# Fitting a minibinder to a Chitinophaga peroxiredoxin family protein

A phenylalanine on a helix marks this site on the target, a peroxiredoxin family protein from Chitinophaga. Nearby lie a hydrophobic patch and a strand whose backbone can pair with a binder. All structures and changes in binding described here come from computer prediction, with no laboratory measurement.

Target sequence: MVVIVFSVDCDHCKHLTTDIIKNIDKFKNKQVLMITPFGPQPMAQYYSDFKIANYPTITMASEPTRQIMYFYNLKEFPGVYFYDKKGNLIEKHFEGGVTAADLLK

Starting binder, 63 residues: MTFEEFFDLAKEKRIKNFGKIDEKEYKKDAREFWDKYKKDGIPDDIILFIAIINPKMTILKKQ

Co-folded model of the target and the binder:
Amino acid sequence: MVVIVFSVDCDHCKHLTTDIIKNIDKFKNKQVLMITPFGPQPMAQYYSDFKIANYPTITMASEPTRQIMYFYNLKEFPGVYFYDKKGNLIEKHFEGGVTAADLLK
Amino acid sequence: MTFEEFFDLAKEKRIKNFGKIDEKEYKKDAREFWDKYKKDGIPDDIILFIAIINPKMTILKKQ
Repeated sequence: MVVIVFSVDCDHCKHLTTDIIKNIDKFKNKQVLMITPFGPQPMAQYYSDFKIANYPTITMASEPTRQIMYFYNLKEFPGVYFYDKKGNLIEKHFEGGVTAADLLK
Repeated sequence: MTFEEFFDLAKEKRIKNFGKIDEKEYKKDAREFWDKYKKDGIPDDIILFIAIINPKMTILKKQ
């Protein structure tokens, strides 16, 4: 599982989202969880704009209390975190400019 | 997986990550989250992760 903490207003986040979609066939066996500290309505707009409903391996969630930001001590969007099949956080992570290729290594 | 199995796992991981919890309040929130989203075909590992962090998150469903 890959967890992506993102902002609906962030250019790096939008570029990463587009790059994942371009490479969605390589994510067949990898769940992608996208979490935003923005409310449900701005999240729904982003979900619609990128047509996320077409990609069943992508789940999107809104966490507006910012607990997700504090959990990771995230300073810059997007934050990217990797989990094994047992749900353990793998030591590899990214903040800021990141590509779909970086998620697939 | 039953709700009780889910809750036991979520509680264990939440305590490890955040320390002490109000178990009664957390169980209430986790129950509401489970009842709302479990039937929507969201993978169990996604449901579990979200409940560990904040069971009050809003999830968008697949169409």

Swaps and numbered positions refer to the binder. Residues named like Phe71 belong to the target unless marked as the binder's.

Initially, positions 17 and 18 on the binder's first helix touch Phe71. Its third helix covers the hydrophobic patch through positions 46, 49, 50 and 53, while strand positions 58 and 60 form backbone hydrogen bonds with Ser62 and Met60. This design is the first lead.

## Candidate 1

Problem: What does R14K/F18Y do on the first helix?

Solution: Predicted affinity is essentially unchanged, so the lead stays. Tyrosine keeps an aromatic ring against Phe71, and lysine gives up only a marginal contact with Gln67.

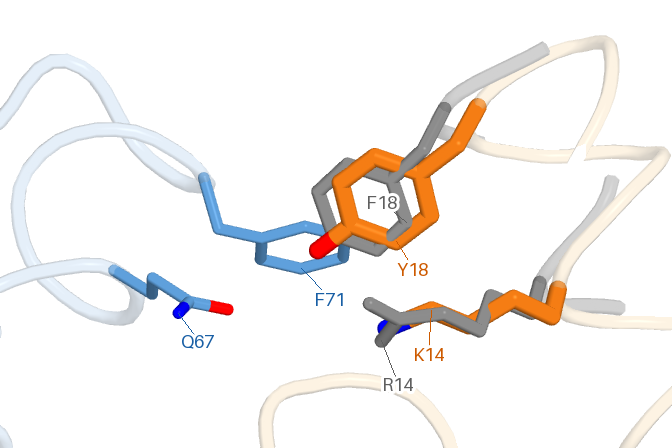
F18Y and R14K near Phe71 and Gln67, with old side chains gray, new ones orange and target residues blue. Dashes in these pictures mark polar contacts in a single prediction; the discussion ignores those that don't recur across predictions.

## Candidate 2

Problem: How does F18M/M57F/I59M/K62E compare with the current lead?

Solution: Predicted affinity decreases sharply. Methionine still reaches Phe71, but phenylalanine at loop position 57 trades Ser62 for Ala61, and the binder's Asn54 stops packing against Glu63. The rigid ring may disturb this loop, though four simultaneous swaps leave the cause open.

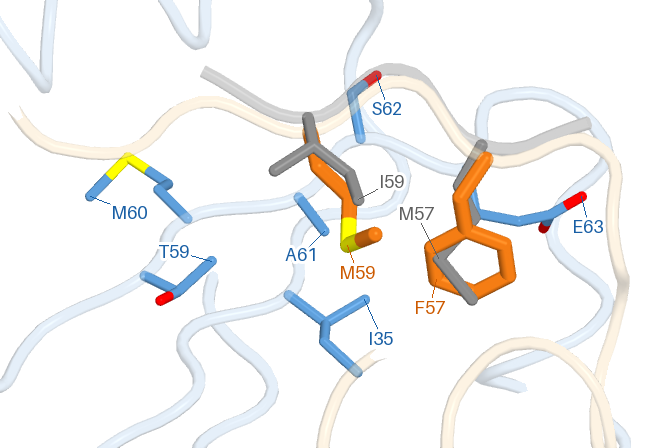
M57F and I59M beside Ile35 and the stretch from Thr59 to Glu63.

## Candidate 3

Problem: What follows from I46W/I53T/I59Y?

Solution: A large decrease in predicted affinity follows, with no reliable binding pose. The original isoleucines at 46 and 53 cover Leu33, Thr59, Ile68 and Phe71. Tryptophan may crowd one end of this patch while threonine underfills the other.

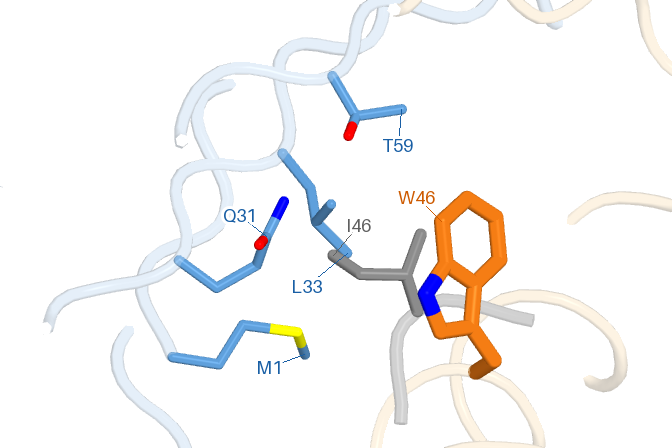
I46W with Met1, Gln31, Leu33 and Thr59.

## Candidate 4

Problem: How does I53L/K62R fare?

Solution: Predicted affinity holds about level, and the lead is kept. Leucine, similarly sized and nonpolar, preserves the packing against Ile68 and Phe71. Arginine hydrogen-bonds to the backbone of Tyr55, Pro56 and Ile58, while position 17 loses Phe71. Extra hydrogen bonds bring no net gain here.

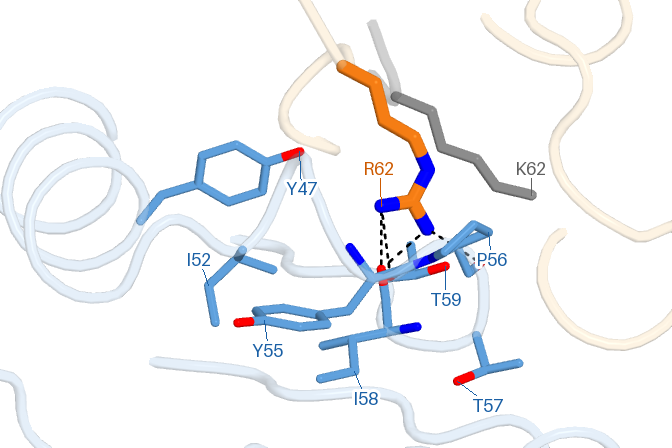
K62R near Tyr47 and the stretch from Tyr55 to Thr59.

## Candidate 5

Problem: What is the effect of F18E/K62L?

Solution: Predicted affinity decreases. Leucine at 62 finds Ala53, but positions 17 and 18 both leave Phe71. A carboxylate is plausibly a poor neighbor for that nonpolar ring, although the leucine could also contribute.

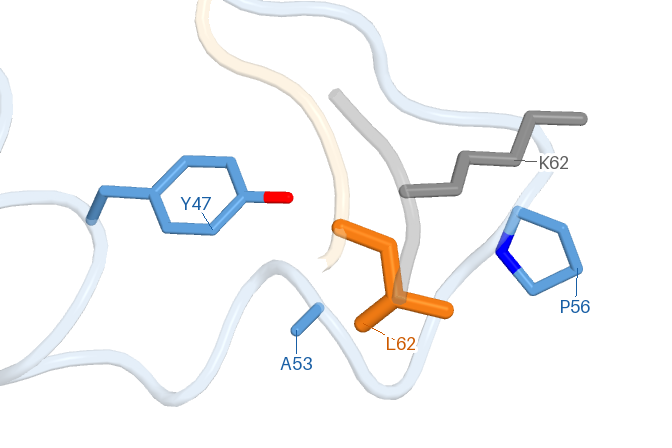
K62L with Tyr47, Ala53 and Pro56.

## Candidate 6

Problem: Where does F49I/I59F/L60M leave the design?

Solution: It falls behind as predicted affinity decreases. Isoleucine at 49 keeps Met1 and Tyr83 and adds Gly87, but loses Val3 and Leu33. Methionine preserves the contacts of position 60, while position 58 loses Pro40. Either the helix or the strand may fit less well.

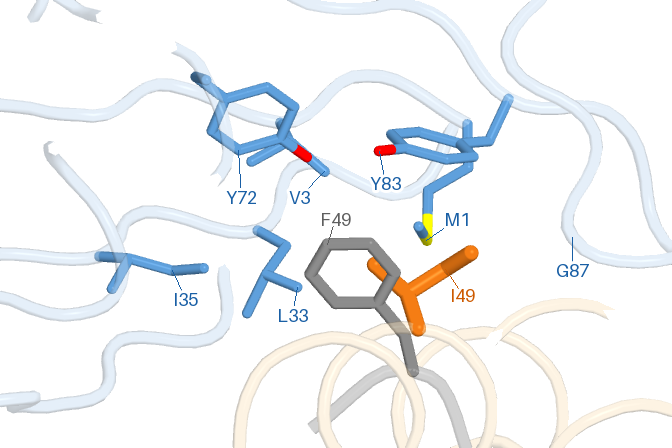
F49I among Met1, Val3, Leu33, Tyr83 and Gly87.

## Candidate 7

Problem: What happens with N17L/N54K/I59L?

Solution: Predicted affinity decreases steeply, and no dependable pose emerges. In the current lead, asparagine at loop position 54 hydrogen-bonds to Glu63 and rests against Gln67. Lysine's charge looks suited to glutamate, but its length may spoil that close fit. The other swaps remain possible causes.

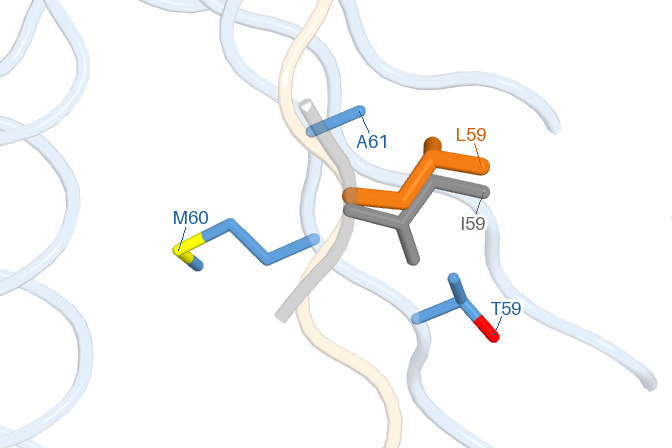
I59L beside Thr59, Met60 and Ala61.

## Candidate 8

Problem: How does the interface respond to N17I/L60M/K61F/K62Y?

Solution: Predicted affinity decreases greatly. The new aromatic residues at 61 and 62 pack against Thr59 and the Pro56 region, and isoleucine at 17 reaches Tyr83. However, the binder shifts, with position 46 losing Leu33 and position 49 losing Val3 and Tyr83. Peripheral gains seem to come at the center's expense.

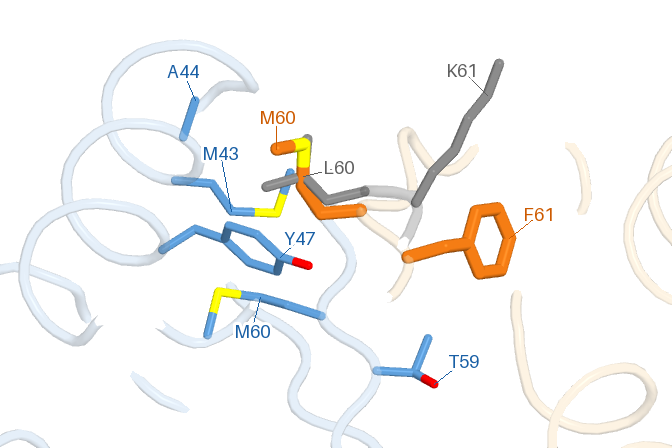
L60M and K61F with Met43, Ala44, Tyr47, Thr59 and Met60.

## Candidate 9

Problem: What does R14L/I53T/K61R change?

Solution: Predicted affinity decreases. Arginine at 61 adds hydrogen bonds to Gln31, Thr59 and the Pro56 backbone. Meanwhile, the smaller, polar threonine at 53 keeps only Ile68, and positions 17 and 18 also lose Phe71. Uncovering that ring probably outweighs the new bonds.

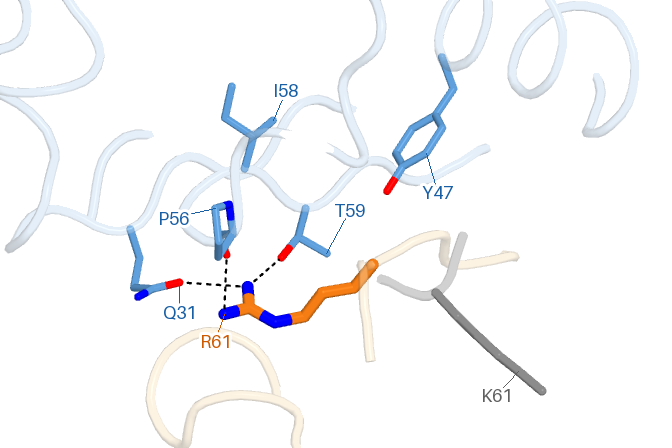
K61R near Gln31, Tyr47, Pro56 and Thr59.

## Candidate 10

Problem: How does F18R/M57I/I59L/L60Y perform?

Solution: The result is a decrease in predicted affinity. Arginine still touches Phe71 and bonds to Gln67, tyrosine keeps the partners of position 60, and isoleucine at 57 exchanges Ile35 for Ala61. These contacts offer no clear explanation.

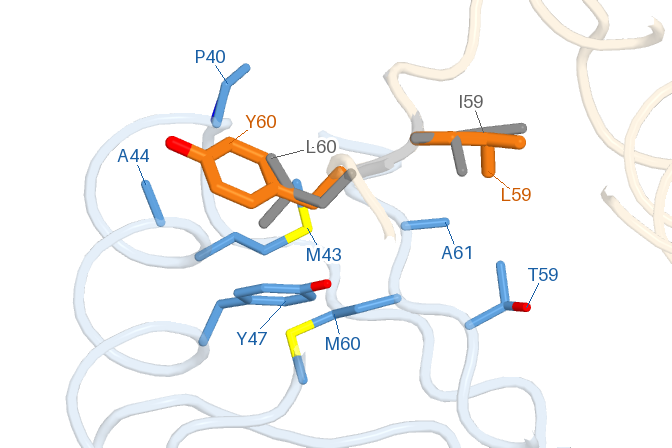
L60Y and I59L with Met43, Ala44, Tyr47, Thr59 and Ala61.

## Candidate 11

Problem: What comes of P43I/F49P/I59L?

Solution: Predicted affinity decreases. Isoleucine at loop position 43 finds no lasting partner, and proline at 49 retains Met1 and Tyr83 but loses Val3 and Leu33. Lacking a backbone NH, proline may also destabilize the third helix.

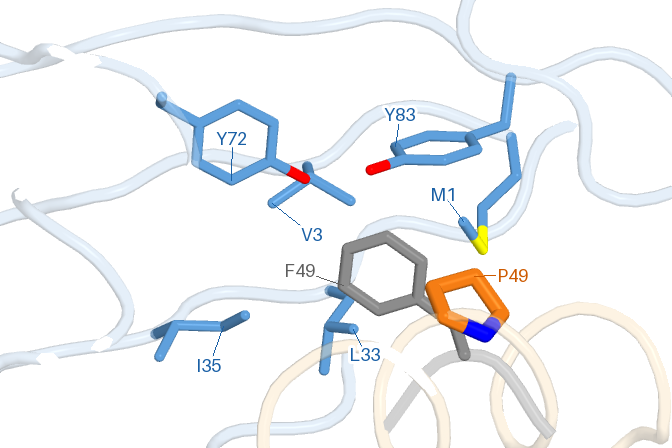
F49P with Met1, Val3, Leu33 and Tyr83.

## Candidate 12

Problem: How does D45I/I53S/K62L/Q63S measure up?

Solution: There is a large decrease in predicted affinity. Isoleucine at 45 gains Met1 and Lys85, but serine at 53 only grazes Gln67 and Ile68, and Phe71 loses positions 17 and 53. As with threonine, a small polar side chain seems unable to cover this hydrophobic spot.

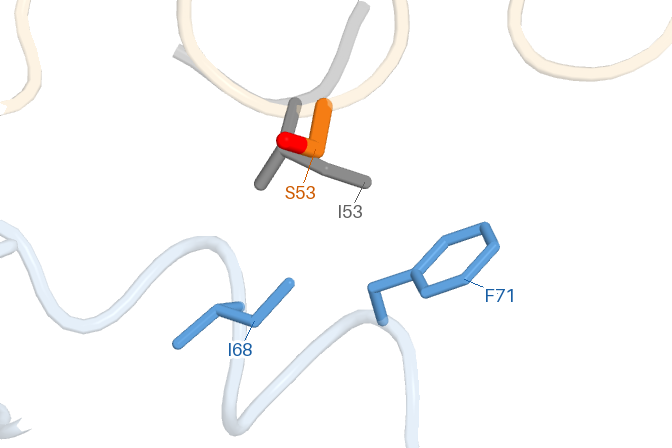
I53S beside Ile68 and Phe71.

## Candidate 13

Problem: What does F18V/L60W do to binding?

Solution: Predicted affinity scarcely moves, leaving the lead in place. Tryptophan keeps the packing against Met43, Ala44 and Tyr47 and the backbone bond to Met60, suggesting room for a large ring. Valine loses Phe71, so that contact from position 18 appears dispensable in this combination.

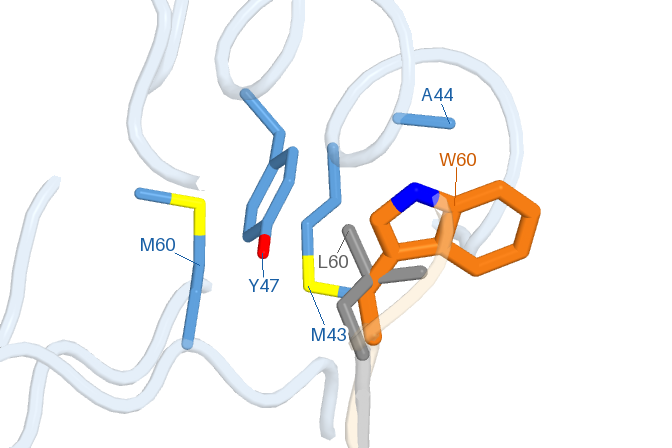
L60W with Met43, Ala44, Tyr47 and Met60.

## Candidate 14

Problem: What is the outcome of I50L/K62A?

Solution: Predicted affinity increases, and this becomes the current lead. Leucine at 50 keeps Leu33 and adds Ile35 and Ala61, perhaps because branching farther from the backbone extends its reach. Alanine at 62 nestles against Ala53, its backbone bonding to Tyr47. The binder's Arg14 also bonds to Gln67. Either swap could be responsible.

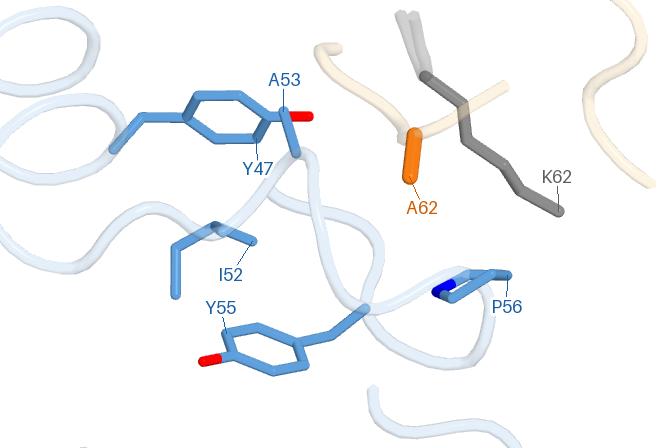
K62A near Tyr47, Ala53 and Pro56.

## Candidate 15

Problem: How does F49M/I53M/L60N/K61R compare with the current lead?

Solution: Predicted affinity decreases sharply. Methionine at 53 spreads to Ile35 and Tyr72, but methionine at 49 loses Val3 and Phe71. Asparagine at 60 keeps Tyr47 and its backbone bond while abandoning Met43 and Ala44. A polar amide on this nonpolar surface is one likely cost.

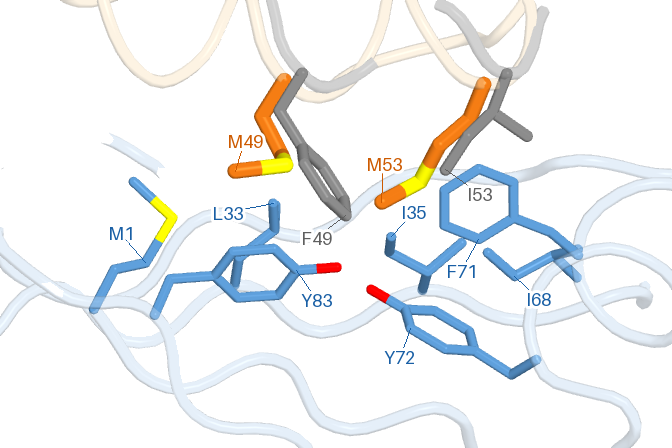
F49M and I53M with Leu33, Ile35, Ile68, Phe71 and Tyr83.

## Candidate 16

Problem: What results from L60I/A62I?

Solution: Predicted affinity decreases. Position 60 keeps its partners, but position 62 loses Ala53 and position 61 loses its backbone bond to Tyr47. Branching close to the backbone may be awkward at this end of the binder.

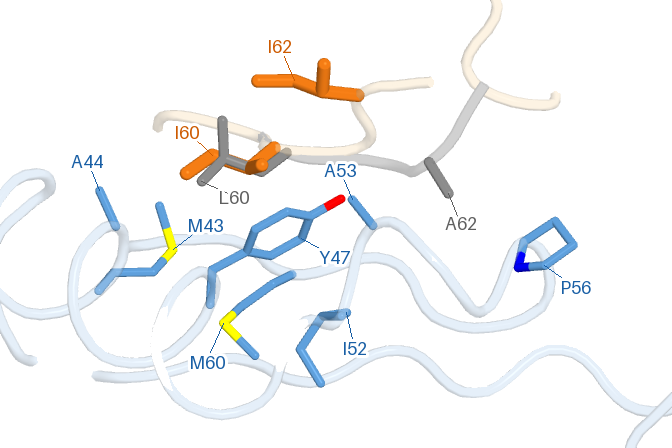
L60I and A62I with Met43, Ala44, Tyr47, Ala53 and Met60.

## Candidate 17

Problem: What effect does L9K/D45E/I59V have?

Solution: Predicted affinity increases, and all three swaps carry forward. Lysine at 9 stays off the target, glutamate at 45 brushes Gln31, and valine at 59 only skims the target strand, as isoleucine did. Position 18 adds Gln67 and Tyr70, and position 49 adds Ile35, though position 60 loses Ala44. The benefit may be indirect.

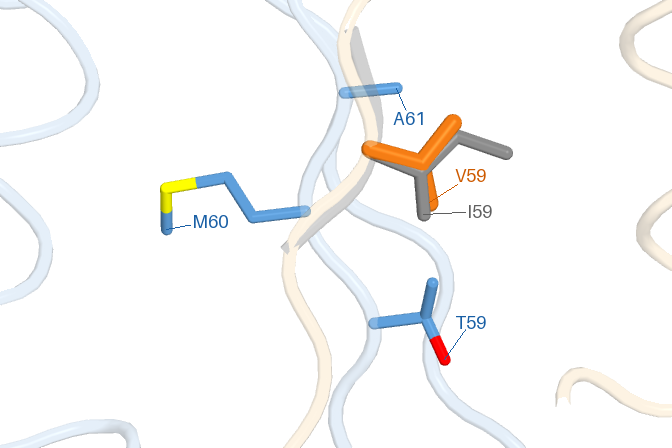
I59V beside Thr59, Met60 and Ala61.

## Candidate 18

Problem: How does the design respond to I42V/P43S/F49L/M57A?

Solution: An increase in predicted affinity makes this the current lead. Serine at 43 offers a hydroxyl that proline lacks and hydrogen-bonds to Gln31, as the binder's Glu45 now does. Valine at 42 stays clear of the target. Leucine at 49 keeps only Phe71 and Tyr83, and alanine at 57 just grazes Ser62. The polar bonds may compensate for the reduced packing, but no swap is isolated.

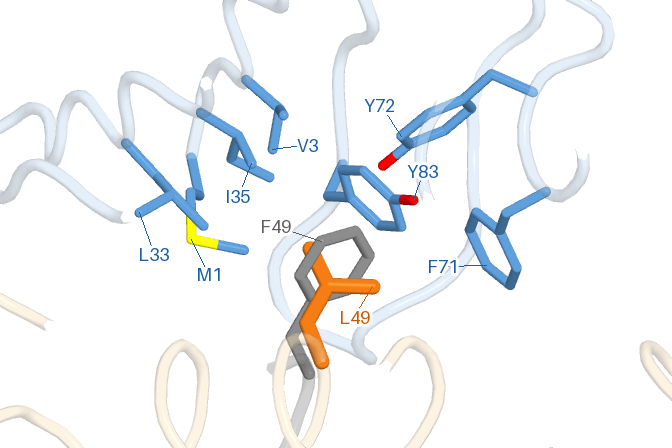
F49L with Met1, Leu33, Phe71 and Tyr83.

## Candidate 19

Problem: What happens with F18I/E45Y/I46L/K61A?

Solution: Predicted affinity decreases markedly. Leucine at 46 keeps the old contacts, but isoleucine at 18 loses Gln67, Tyr70 and Phe71. Tyrosine at 45 reaches Tyr83 while both hydrogen bonds to Gln31 vanish, and alanine at 61 drops the bond to Pro56. These losses probably add up.

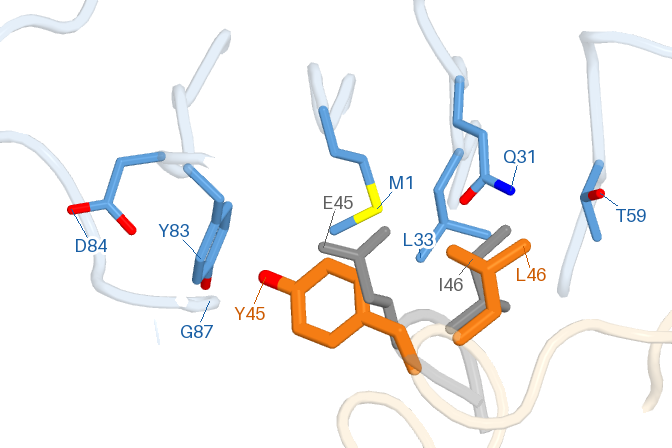
I46L and E45Y with Met1, Gln31, Leu33, Thr59 and Tyr83.

## What this target wants from a binder

Candidate 18 is the best design overall, with predicted affinity far above the start. It combines I50L/K62A, L9K/D45E/I59V and I42V/P43S/F49L/M57A.

Final sequence: MTFEEFFDKAKEKRIKNFGKIDEKEYKKDAREFWDKYKKDGVSDEIILLLAIINPKATVLKAQ

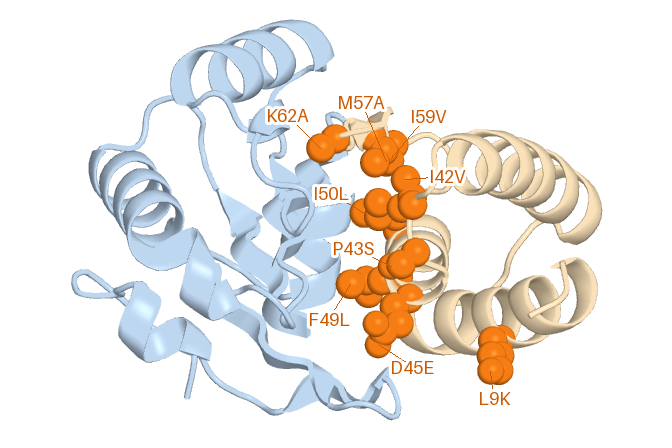
The final complex, with the target pale blue, the binder pale orange and side chains that differ from the start as orange spheres.

The predictions favor a nonpolar face on the third helix: isoleucine at 46 and leucine at 50 over Leu33, leucine or phenylalanine at 49 against Tyr83, and isoleucine or leucine at 53 against Ile68 and Phe71. Phenylalanine at 18 helps cover Phe71, although tyrosine and valine each appear in neutral candidates.

They also favor keeping the backbone pairing at 58 and 60, with leucine at 60 against Met43, Ala44 and Tyr47, or tryptophan as a tolerated alternative. Alanine at 62 suits Ala53. Around the rim, the best design has polar partners: asparagine at 54 for Glu63 and Thr65, serine at 43 and glutamate at 45 for Gln31, and arginine at 14 for Gln67.

With the caution that every swap is tested alongside others, the predictions disfavor small polar residues at 53, asparagine at 60, proline at 49, tryptophan at 46, lysine at 54, and bulky additions at the rim that displace the central hydrophobic packing.